The antibody covers a face of bacterial 50S ribosomal protein L6 made mostly of neighboring strands, with a few loops at the edges. Small and nonpolar side chains form its middle, while lysines, an arginine and glutamates bring charge around them. Everything below, structures and outcomes alike, comes from computation; no affinity was measured.

Target, 50S ribosomal protein L6: MTPRLEITHTGYRAVLAGKKLQLALGFSHPIEIDPPAGITFTVETPQKLKVSGVDKEVVGEVAAKIRALRVPDPYKAKGVKYAGEYIRRKAGKAGKVGAAKA

Starting antibody Fv, heavy and light variable domains: VH: EVQLVESGGGLIQPGGSLRLSCAASGLTFGGSVMSWVRQAPGKGLEWVSVITIVGKTNYADSVKGRFTISRDNSKNTLYLQMNSLRAEDTAVYYCARKEYNRTSWGQGTLVTVSS VL: DIQMTQSPSSLSASVGDRVTITCQASQDIERFLNWYQQKPGKAPKLLIYDATKLQTGVPSRFSGSGSGTDFTFTISSLQPEDIATYYCQQTYDESFTFGQGTRLEIK

Structure prediction before any mutation:
Amino acid sequence: MTPRLEITHTGYRAVLAGKKLQLALGFSHPIEIDPPAGITFTVETPQKLKVSGVDKEVVGEVAAKIRALRVPDPYKAKGVKYAGEYIRRKAGKAGKVGAAKA
Amino acid sequence: EVQLVESGGGLIQPGGSLRLSCAASGLTFGGSVMSWVRQAPGKGLEWVSVITIVGKTNYADSVKGRFTISRDNSKNTLYLQMNSLRAEDTAVYYCARKEYNRTSWGQGTLVTVSS
Amino acid sequence: DIQMTQSPSSLSASVGDRVTITCQASQDIERFLNWYQQKPGKAPKLLIYDATKLQTGVPSRFSGSGSGTDFTFTISSLQPEDIATYYCQQTYDESFTFGQGTRLEIK
């Protein structure tokens, strides 16, 4: 059981410091996650990571916790998603409200 | 590509202090795990210290209490403050940056600790 | 700190030989192990990461295997340019310790 997670913004990143996962997700402080017993983190690219383990309940819980750290917003889709997860995008609300020209 | 350039090495007497710098050219300095690794003349590689993206630091037992790793992300610069230097600290000191499928190394700076 | 023990400390082999270097960790490090090549006067070069994965641009004659505490680095057919010192490094914890190195020479 190896759910994969993707970071949908190139300014955010995942790295390993030893076995520990460290995440820069645009908050003021980066986040560190110590793998629980039986869990291994793999960082395949700075935007792609994998949660591995034999206990699928624990694997799923850990993966869900990581995704919840920054749920992708519907406008720019910045955040952490499951691999293959569809994120519905909304067009940005932009300045249709502007000064009329003469 | 990231380039790493160490500086600050030189000749120093035992008990002295020296500060090494590693200047990084690149846009992602603060998102990297950074290390100092040293190599005494004719000897193997010895990991010295690490600073992680959350700011945690760790040190080899041989340098704990004497060396301090730090970085200034606004200047893309990694530092190693070395105090109470001993002859056995004589080595080429490398700065290393870890990414998933790459490790970038500087060319090293020589520190010689001798009377 | 996790201790990494390489074997042998040095070896001589002929061009075309299969070369094997081993590395033993003082505790289970899963597959968190890198192999480096260092030529005189140069910074180390990463060859193998995560115990078995070949770095981009590294010839396929280089390979790594193992997990847990016992790891093997292999050159399937030694070439003259492979003269170097080889190091393993654990990447399991935040002490990142190296093995003592294996000096490889051509007979």

Residues are numbered sequentially along each chain. In the starting model, heavy-chain Val33, Thr52, Ile53 and Val54 lay over target Val15, Ala17, Gln22 and Pro30. Heavy-chain Lys56 formed a salt bridge with target Glu32, and heavy-chain Tyr100 packed against target Val43, Glu44 and Thr45. The light chain covered the other side: Glu30 hydrogen-bonded to target Thr40, Phe32 lay on target Lys19 and Thr40, and Tyr92 paired with target Lys19 backbone to backbone.

## Candidate 1: light-chain position 96

The mutation was tyrosine in place of light-chain Phe96, in the third CDR loop. The candidate scored above the starting design and became the working design. Phe96 had only packed against target Gly18. Tyr96 instead made a side-chain hydrogen bond to the Gly18 backbone. The likely reason is that tyrosine keeps the aromatic ring and adds a polar group able to bond there.

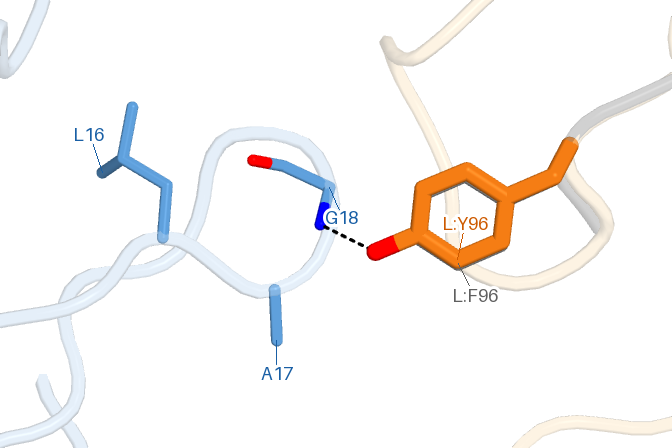
Tyrosine (orange) in place of light-chain Phe96 (gray), with target Leu16, Ala17 and Gly18 in blue. Here and below, any dashes link polar atoms that lie close in one sampled model; a bond that most other predictions lack is treated as absent in the text.

## Candidate 2: heavy-chain position 54, light-chain positions 92 and 94

Three mutations were made together: tyrosine in place of heavy-chain Val54, glutamate in place of light-chain Tyr92, and lysine in place of light-chain Glu94. The candidate scored far below the working design, which stayed unchanged. Val54 had packed on target Gln22 and Pro30, Tyr92 had bonded to and covered target Lys19, and Glu94 had touched target Ala17 with its negative charge near target Glu32. The new model gave no reliable placement for any of the three replacements. Tyrosine may simply have been too bulky for the place valine held, but the mutations cannot be separated.

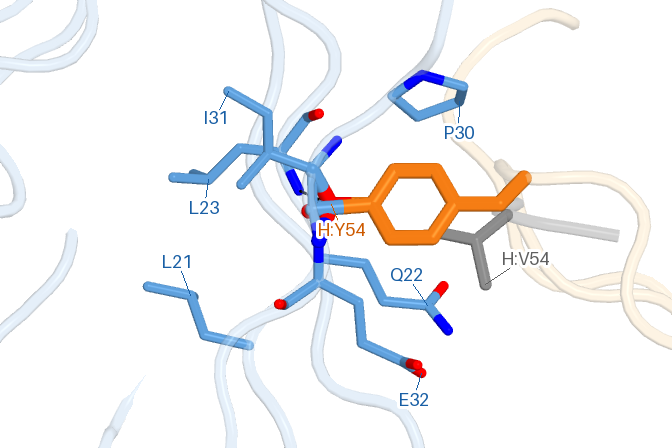
Tyrosine in place of heavy-chain Val54, with target Leu21, Gln22, Leu23, Pro30, Ile31 and Glu32.

## Candidate 3: heavy-chain position 98, light-chain positions 92 and 93

This candidate combined tyrosine in place of heavy-chain Lys98, phenylalanine in place of light-chain Tyr92, and lysine in place of light-chain Asp93. It came out far behind in the prediction, and the working design was kept. Lys98 and Asp93 had made only marginal contact, with target Leu16 and Gly18 respectively, whereas Tyr92 held target Lys19 through hydrogen bonds and packing. None of the new side chains could be placed with confidence. One possible factor is Lys93, which swapped a negative charge for a positive one close to target Lys19.

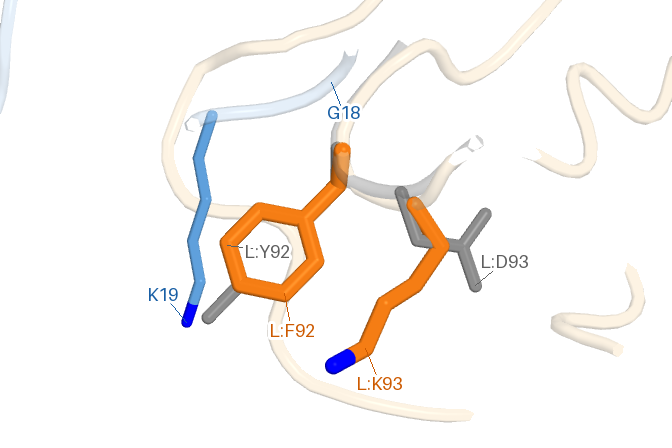
Phenylalanine in place of light-chain Tyr92 and lysine in place of light-chain Asp93, laid onto the earlier design's pose, with target Gly18 and Lys19.

## Candidate 4: heavy-chain positions 53 and 99, light-chain position 94

The mutations were leucine in place of heavy-chain Ile53, aspartate in place of heavy-chain Glu99, and threonine in place of light-chain Glu94. Together they scored above the working design and were all carried forward. Leu53 kept the packing on target Val15, Gln22 and Pro30 and the backbone hydrogen bond to Gln22, and it also reached target Leu23. Asp99 kept the salt bridge with target Arg13 but lost contact with target Pro46. Thr94 still packed on target Ala17, now without a negative charge near target Glu32; removing that repulsion may have helped. Heavy-chain Val54 also gained a backbone hydrogen bond to Gln22. No single mutation can claim the gain.

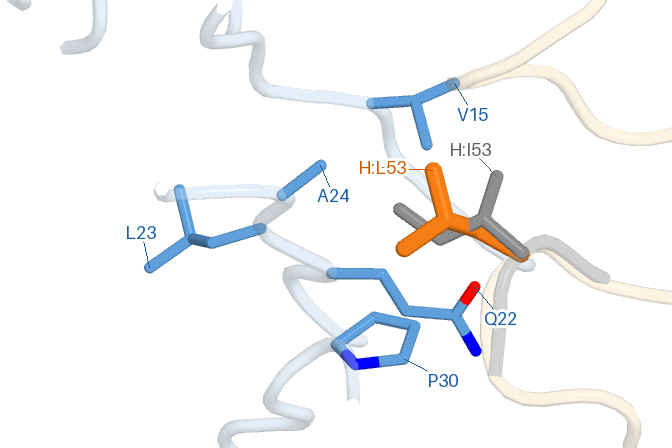
Leucine in place of heavy-chain Ile53, with target Val15, Gln22, Leu23, Ala24 and Pro30.

## Candidate 5: heavy-chain positions 31, 56 and 102

Here histidine in place of heavy-chain Gly31, serine in place of heavy-chain Lys56, and phenylalanine in place of heavy-chain Arg102 were tried together. The candidate scored level with the working design and was not adopted. Gly31 had brushed target Arg13 and Val15; His31 packed on Arg13 and Ala24. Lys56 gave up its salt bridge with target Glu32, as uncharged Ser56 only grazed target Gln22. Position 102 had no steady target contact either way. Heavy-chain Asp99 also lost its salt bridge with Arg13, and Tyr100 its packing on target Pro46. Gains and losses may have offset one another.

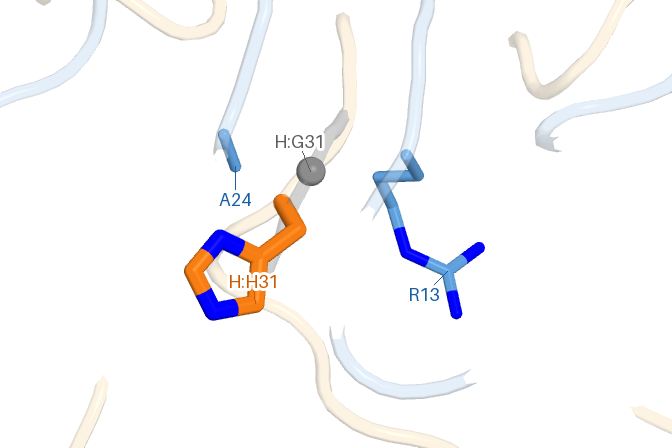
Histidine in place of heavy-chain Gly31, with target Arg13 and Ala24.

## Candidate 6: heavy-chain position 31 alone

Only histidine in place of heavy-chain Gly31 was tested. The prediction was again about even, so the working design stood. His31 packed on target Arg13 and Ala24, where glycine had barely met Arg13 and Val15. The larger side chain added contact at this edge, but the added contact brought no clear predicted benefit.

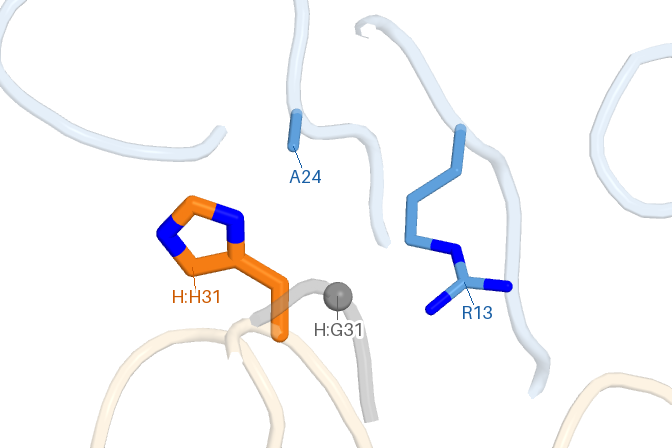
Histidine in place of heavy-chain Gly31 as the only mutation, with target Arg13 and Ala24.

## Candidate 7: light-chain position 31

The single mutation was serine in place of light-chain Arg31, in the first CDR loop. Its score was close to that of the working design, which was retained. Neither arginine nor serine had a steady contact with the target, which probably explains why losing a large, charged side chain mattered so little.

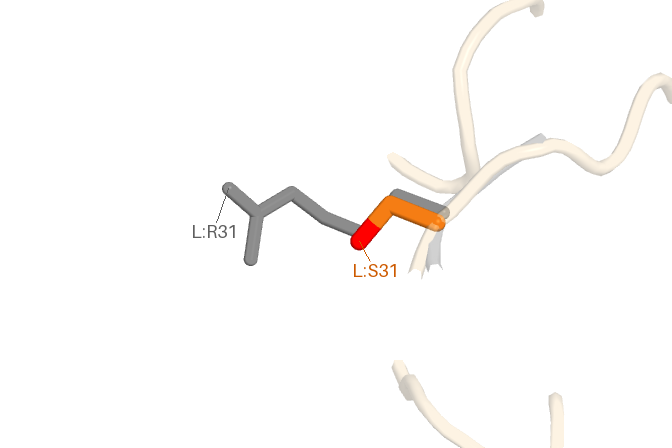
Serine in place of light-chain Arg31, with no target residue close enough to be drawn.

## Candidate 8: heavy-chain positions 33 and 53, light-chain position 30

Arginine in place of heavy-chain Val33, aspartate in place of heavy-chain Leu53, and aspartate in place of light-chain Glu30 were combined. The candidate came out far behind in the prediction, leaving the working design in place. Val33 had packed on target Val15 and Ala17, Leu53 on target Val15, Gln22, Leu23 and Pro30, and Glu30 had hydrogen-bonded to target Thr40. All three replacements lacked a dependable position in the new model. A plausible reason is that two charged side chains were placed where nonpolar ones had packed, though the separate effects are unknown.

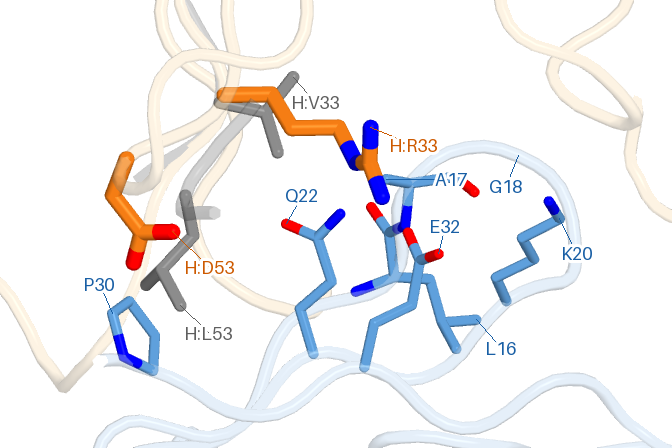
Aspartate in place of heavy-chain Leu53 and arginine in place of heavy-chain Val33, laid onto the earlier design's pose, with target Leu16, Ala17, Gly18, Lys20, Gln22, Pro30 and Glu32.

## Candidate 9: heavy-chain positions 98 and 101, light-chain position 31

This candidate carried leucine in place of heavy-chain Lys98, proline in place of heavy-chain Asn101, and serine in place of light-chain Arg31. It scored about the same as the working design and was set aside. Lys98 had hydrogen-bonded through its side chain to the backbone of target Leu16; nonpolar Leu98 could not, and had no steady contact. Pro101 packed on target Glu44, which Asn101 had only grazed. Around them, heavy-chain Asp99 gained packing on target Val15 and Arg102 on target Pro46, while Tyr100 lost its packing on target Thr45 and Pro46.

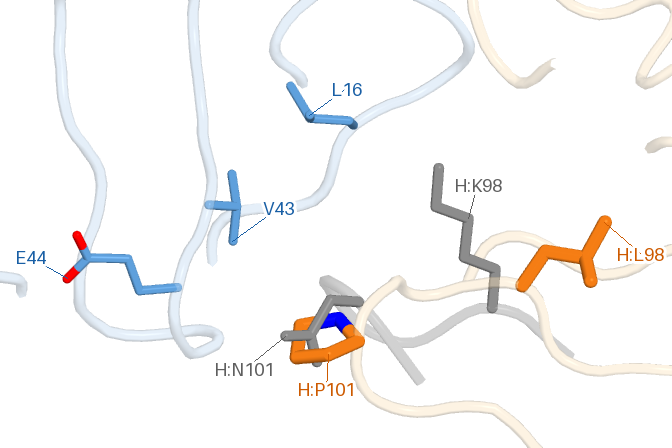
Proline in place of heavy-chain Asn101 and leucine in place of heavy-chain Lys98, with target Leu16, Val43 and Glu44.

## Candidate 10: heavy-chain position 101 alone

Proline in place of heavy-chain Asn101 was now the only mutation. It scored above the working design and replaced it. Position 101 itself hardly changed, since asparagine and proline both made only slight contact with target Glu44. The visible difference was next door: heavy-chain Tyr100 gained packing on target Val15 and a side-chain hydrogen bond to the backbone of target Leu16, while Asp99 lost its salt bridge with target Arg13. The improved Tyr100 contacts may account for the gain.

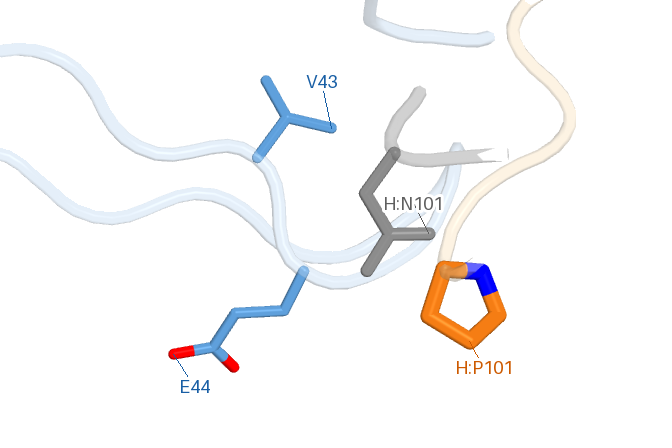
Proline in place of heavy-chain Asn101, with target Val43 and Glu44.

## Candidate 11: heavy-chain position 33, light-chain positions 30 and 53

The mutations were threonine in place of heavy-chain Val33, aspartate in place of light-chain Glu30, and arginine in place of light-chain Lys53. The candidate scored far below the working design, which did not change. Val33 had packed on target Val15 and Ala17, Glu30 had bonded to target Thr40, and Lys53 had sat near the like charge of target Lys50. No replacement was placed convincingly. Threonine put a polar group into a nonpolar contact, a possible contributor, while Arg53 left the like charges unrelieved.

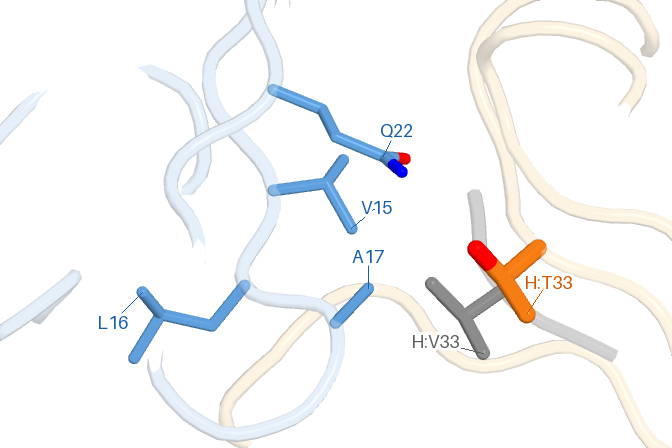
Threonine in place of heavy-chain Val33, with target Val15, Leu16, Ala17 and Gln22.

## Candidate 12: light-chain position 50

Leucine in place of light-chain Asp50, in the second CDR loop, was tested alone. The score was essentially unchanged, and the working design remained. Asp50 had barely met target Thr42, whereas Leu50 packed on it. As at heavy-chain position 31, more contact did not mean a better prediction; the contacts alone do not say why.

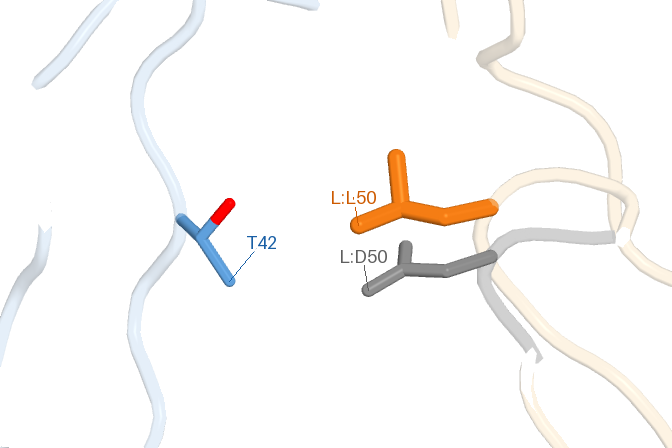
Leucine in place of light-chain Asp50, with target Thr42.

## Candidate 13: heavy-chain positions 32 and 33, light-chain position 32

Alanine in place of heavy-chain Ser32, isoleucine in place of heavy-chain Val33, and arginine in place of light-chain Phe32 were introduced together. The candidate came out far behind in the prediction and was dropped. Ala32 and Ser32 both made slight contacts, and Ile33 kept Val33's packing on target Val15 and Ala17. Light-chain Arg32 still lay on target Lys19 and gained a side-chain hydrogen bond to the backbone of target Phe41, but lost Phe32's packing on Thr40. Elsewhere, heavy-chain Leu53, Lys56 and Tyr100 each lost some packing, although Asp99 regained its salt bridge with Arg13. Arginine's positive charge beside Lys19 is a likely, unproven, part of the cost.

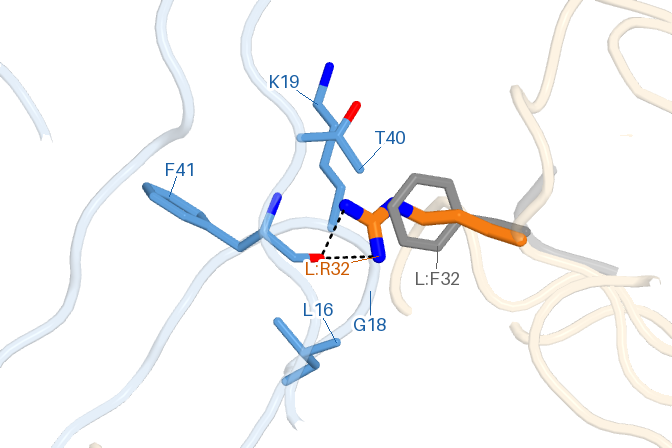
Arginine in place of light-chain Phe32, with target Leu16, Gly18, Lys19, Thr40 and Phe41.

## Candidate 14: light-chain position 92

The mutation was isoleucine in place of light-chain Tyr92. It scored on a par with the working design, which was kept. Ile92 retained the backbone pairing with target Lys19 and packed on it, but lost tyrosine's additional hydrogen bond. Heavy-chain Lys56 also lost packing on target Glu32, and light-chain Glu30 its bond to target Thr40. The preserved backbone pairing and nonpolar cover may explain why the change was tolerated.

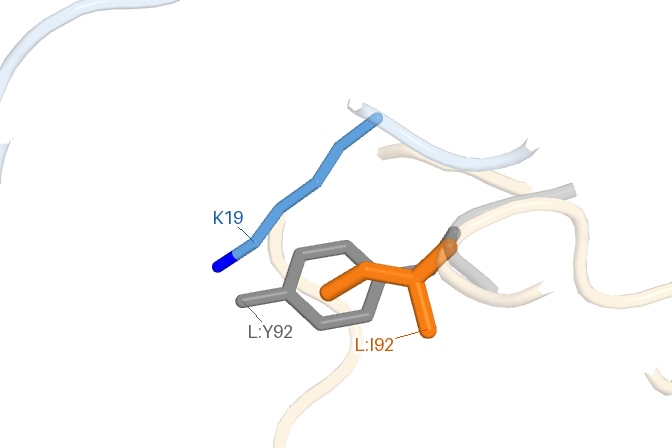
Isoleucine in place of light-chain Tyr92, with target Lys19.

## Candidate 15: heavy-chain position 32, light-chain positions 92 and 96

The mutations were isoleucine in place of heavy-chain Ser32, glutamate in place of light-chain Tyr92, and arginine in place of light-chain Tyr96. The candidate scored far below the working design, which was left as it was. Ser32 had barely touched target Val15, but Tyr92 had held target Lys19 and Tyr96 had bonded to the Gly18 backbone. The replacements had no trustworthy placement. Both light-chain mutations put charge where uncharged side chains had served, a possible reason, though opposite charges at Glu92 and Lys19 might have been expected to attract.

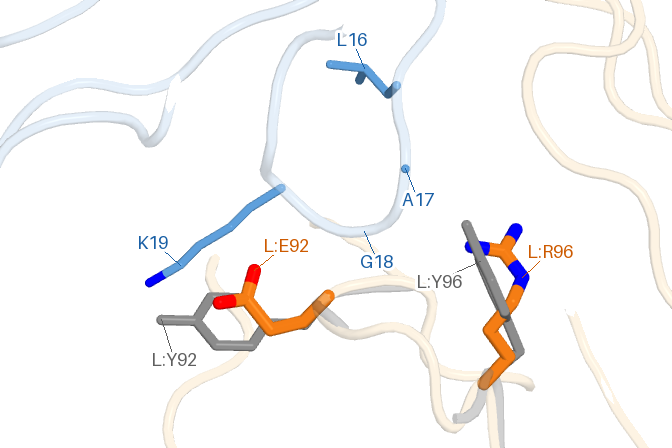
Glutamate in place of light-chain Tyr92 and arginine in place of light-chain Tyr96, laid onto the earlier design's pose, with target Leu16, Ala17, Gly18 and Lys19.

## The best design

The best design was the working design set by candidate 10. It carried heavy-chain Leu53, Asp99 and Pro101 and light-chain Thr94 and Tyr96, and it scored far above the starting antibody in the prediction.

Final antibody Fv, heavy and light variable domains: VH: EVQLVESGGGLIQPGGSLRLSCAASGLTFGGSVMSWVRQAPGKGLEWVSVITLVGKTNYADSVKGRFTISRDNSKNTLYLQMNSLRAEDTAVYYCARKDYPRTSWGQGTLVTVSS VL: DIQMTQSPSSLSASVGDRVTITCQASQDIERFLNWYQQKPGKAPKLLIYDATKLQTGVPSRFSGSGSGTDFTFTISSLQPEDIATYYCQQTYDTSYTFGQGTRLEIK

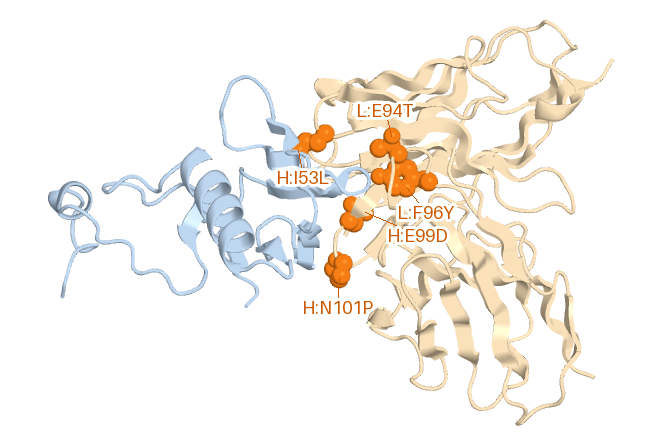
The whole final complex, with the target in pale blue, the binder in pale orange, and the side chains that differ from the start as orange spheres.

## What this target wants from a binder

The predictions favored a nonpolar heavy-chain patch over target Val15, Ala17, Gln22 and Pro30. Valine at heavy-chain 33 and 54 and leucine at 53 filled it in the best design. Arginine or threonine at 33, aspartate at 53 and tyrosine at 54 appeared only in candidates that scored far lower, always with other mutations, so caution there is sensible but no single culprit is known. Isoleucine at 33 kept the packing, yet its own effect is also unresolved.

In the third heavy-chain loop, the predictions favored Tyr100 reaching target Val15 and the Leu16 backbone, with proline beside it at 101. That proline helped alone but not alongside leucine at 98, which hints that Lys98 is worth keeping.

On the light chain, tyrosine at 96 suited the Gly18 backbone. Position 92 wanted an uncharged side chain that covers Lys19 and preserves the backbone pairing; tyrosine and isoleucine scored alike, while glutamate appeared only in poor combinations. Phenylalanine at 32 and glutamate at 30 served Lys19 and Thr40, and small, uncharged threonine suited 94, near Glu32. Extra positive charge near Lys19 looks risky, though it was never tested alone.

Heavy-chain 31 and light-chain 31 and 50 tolerated change without clear gain. Heavy-chain Lys56 offered a salt bridge to Glu32, but a combination lacking it scored about the same. Overall, the predictions favored well-matched contacts over simply more contact.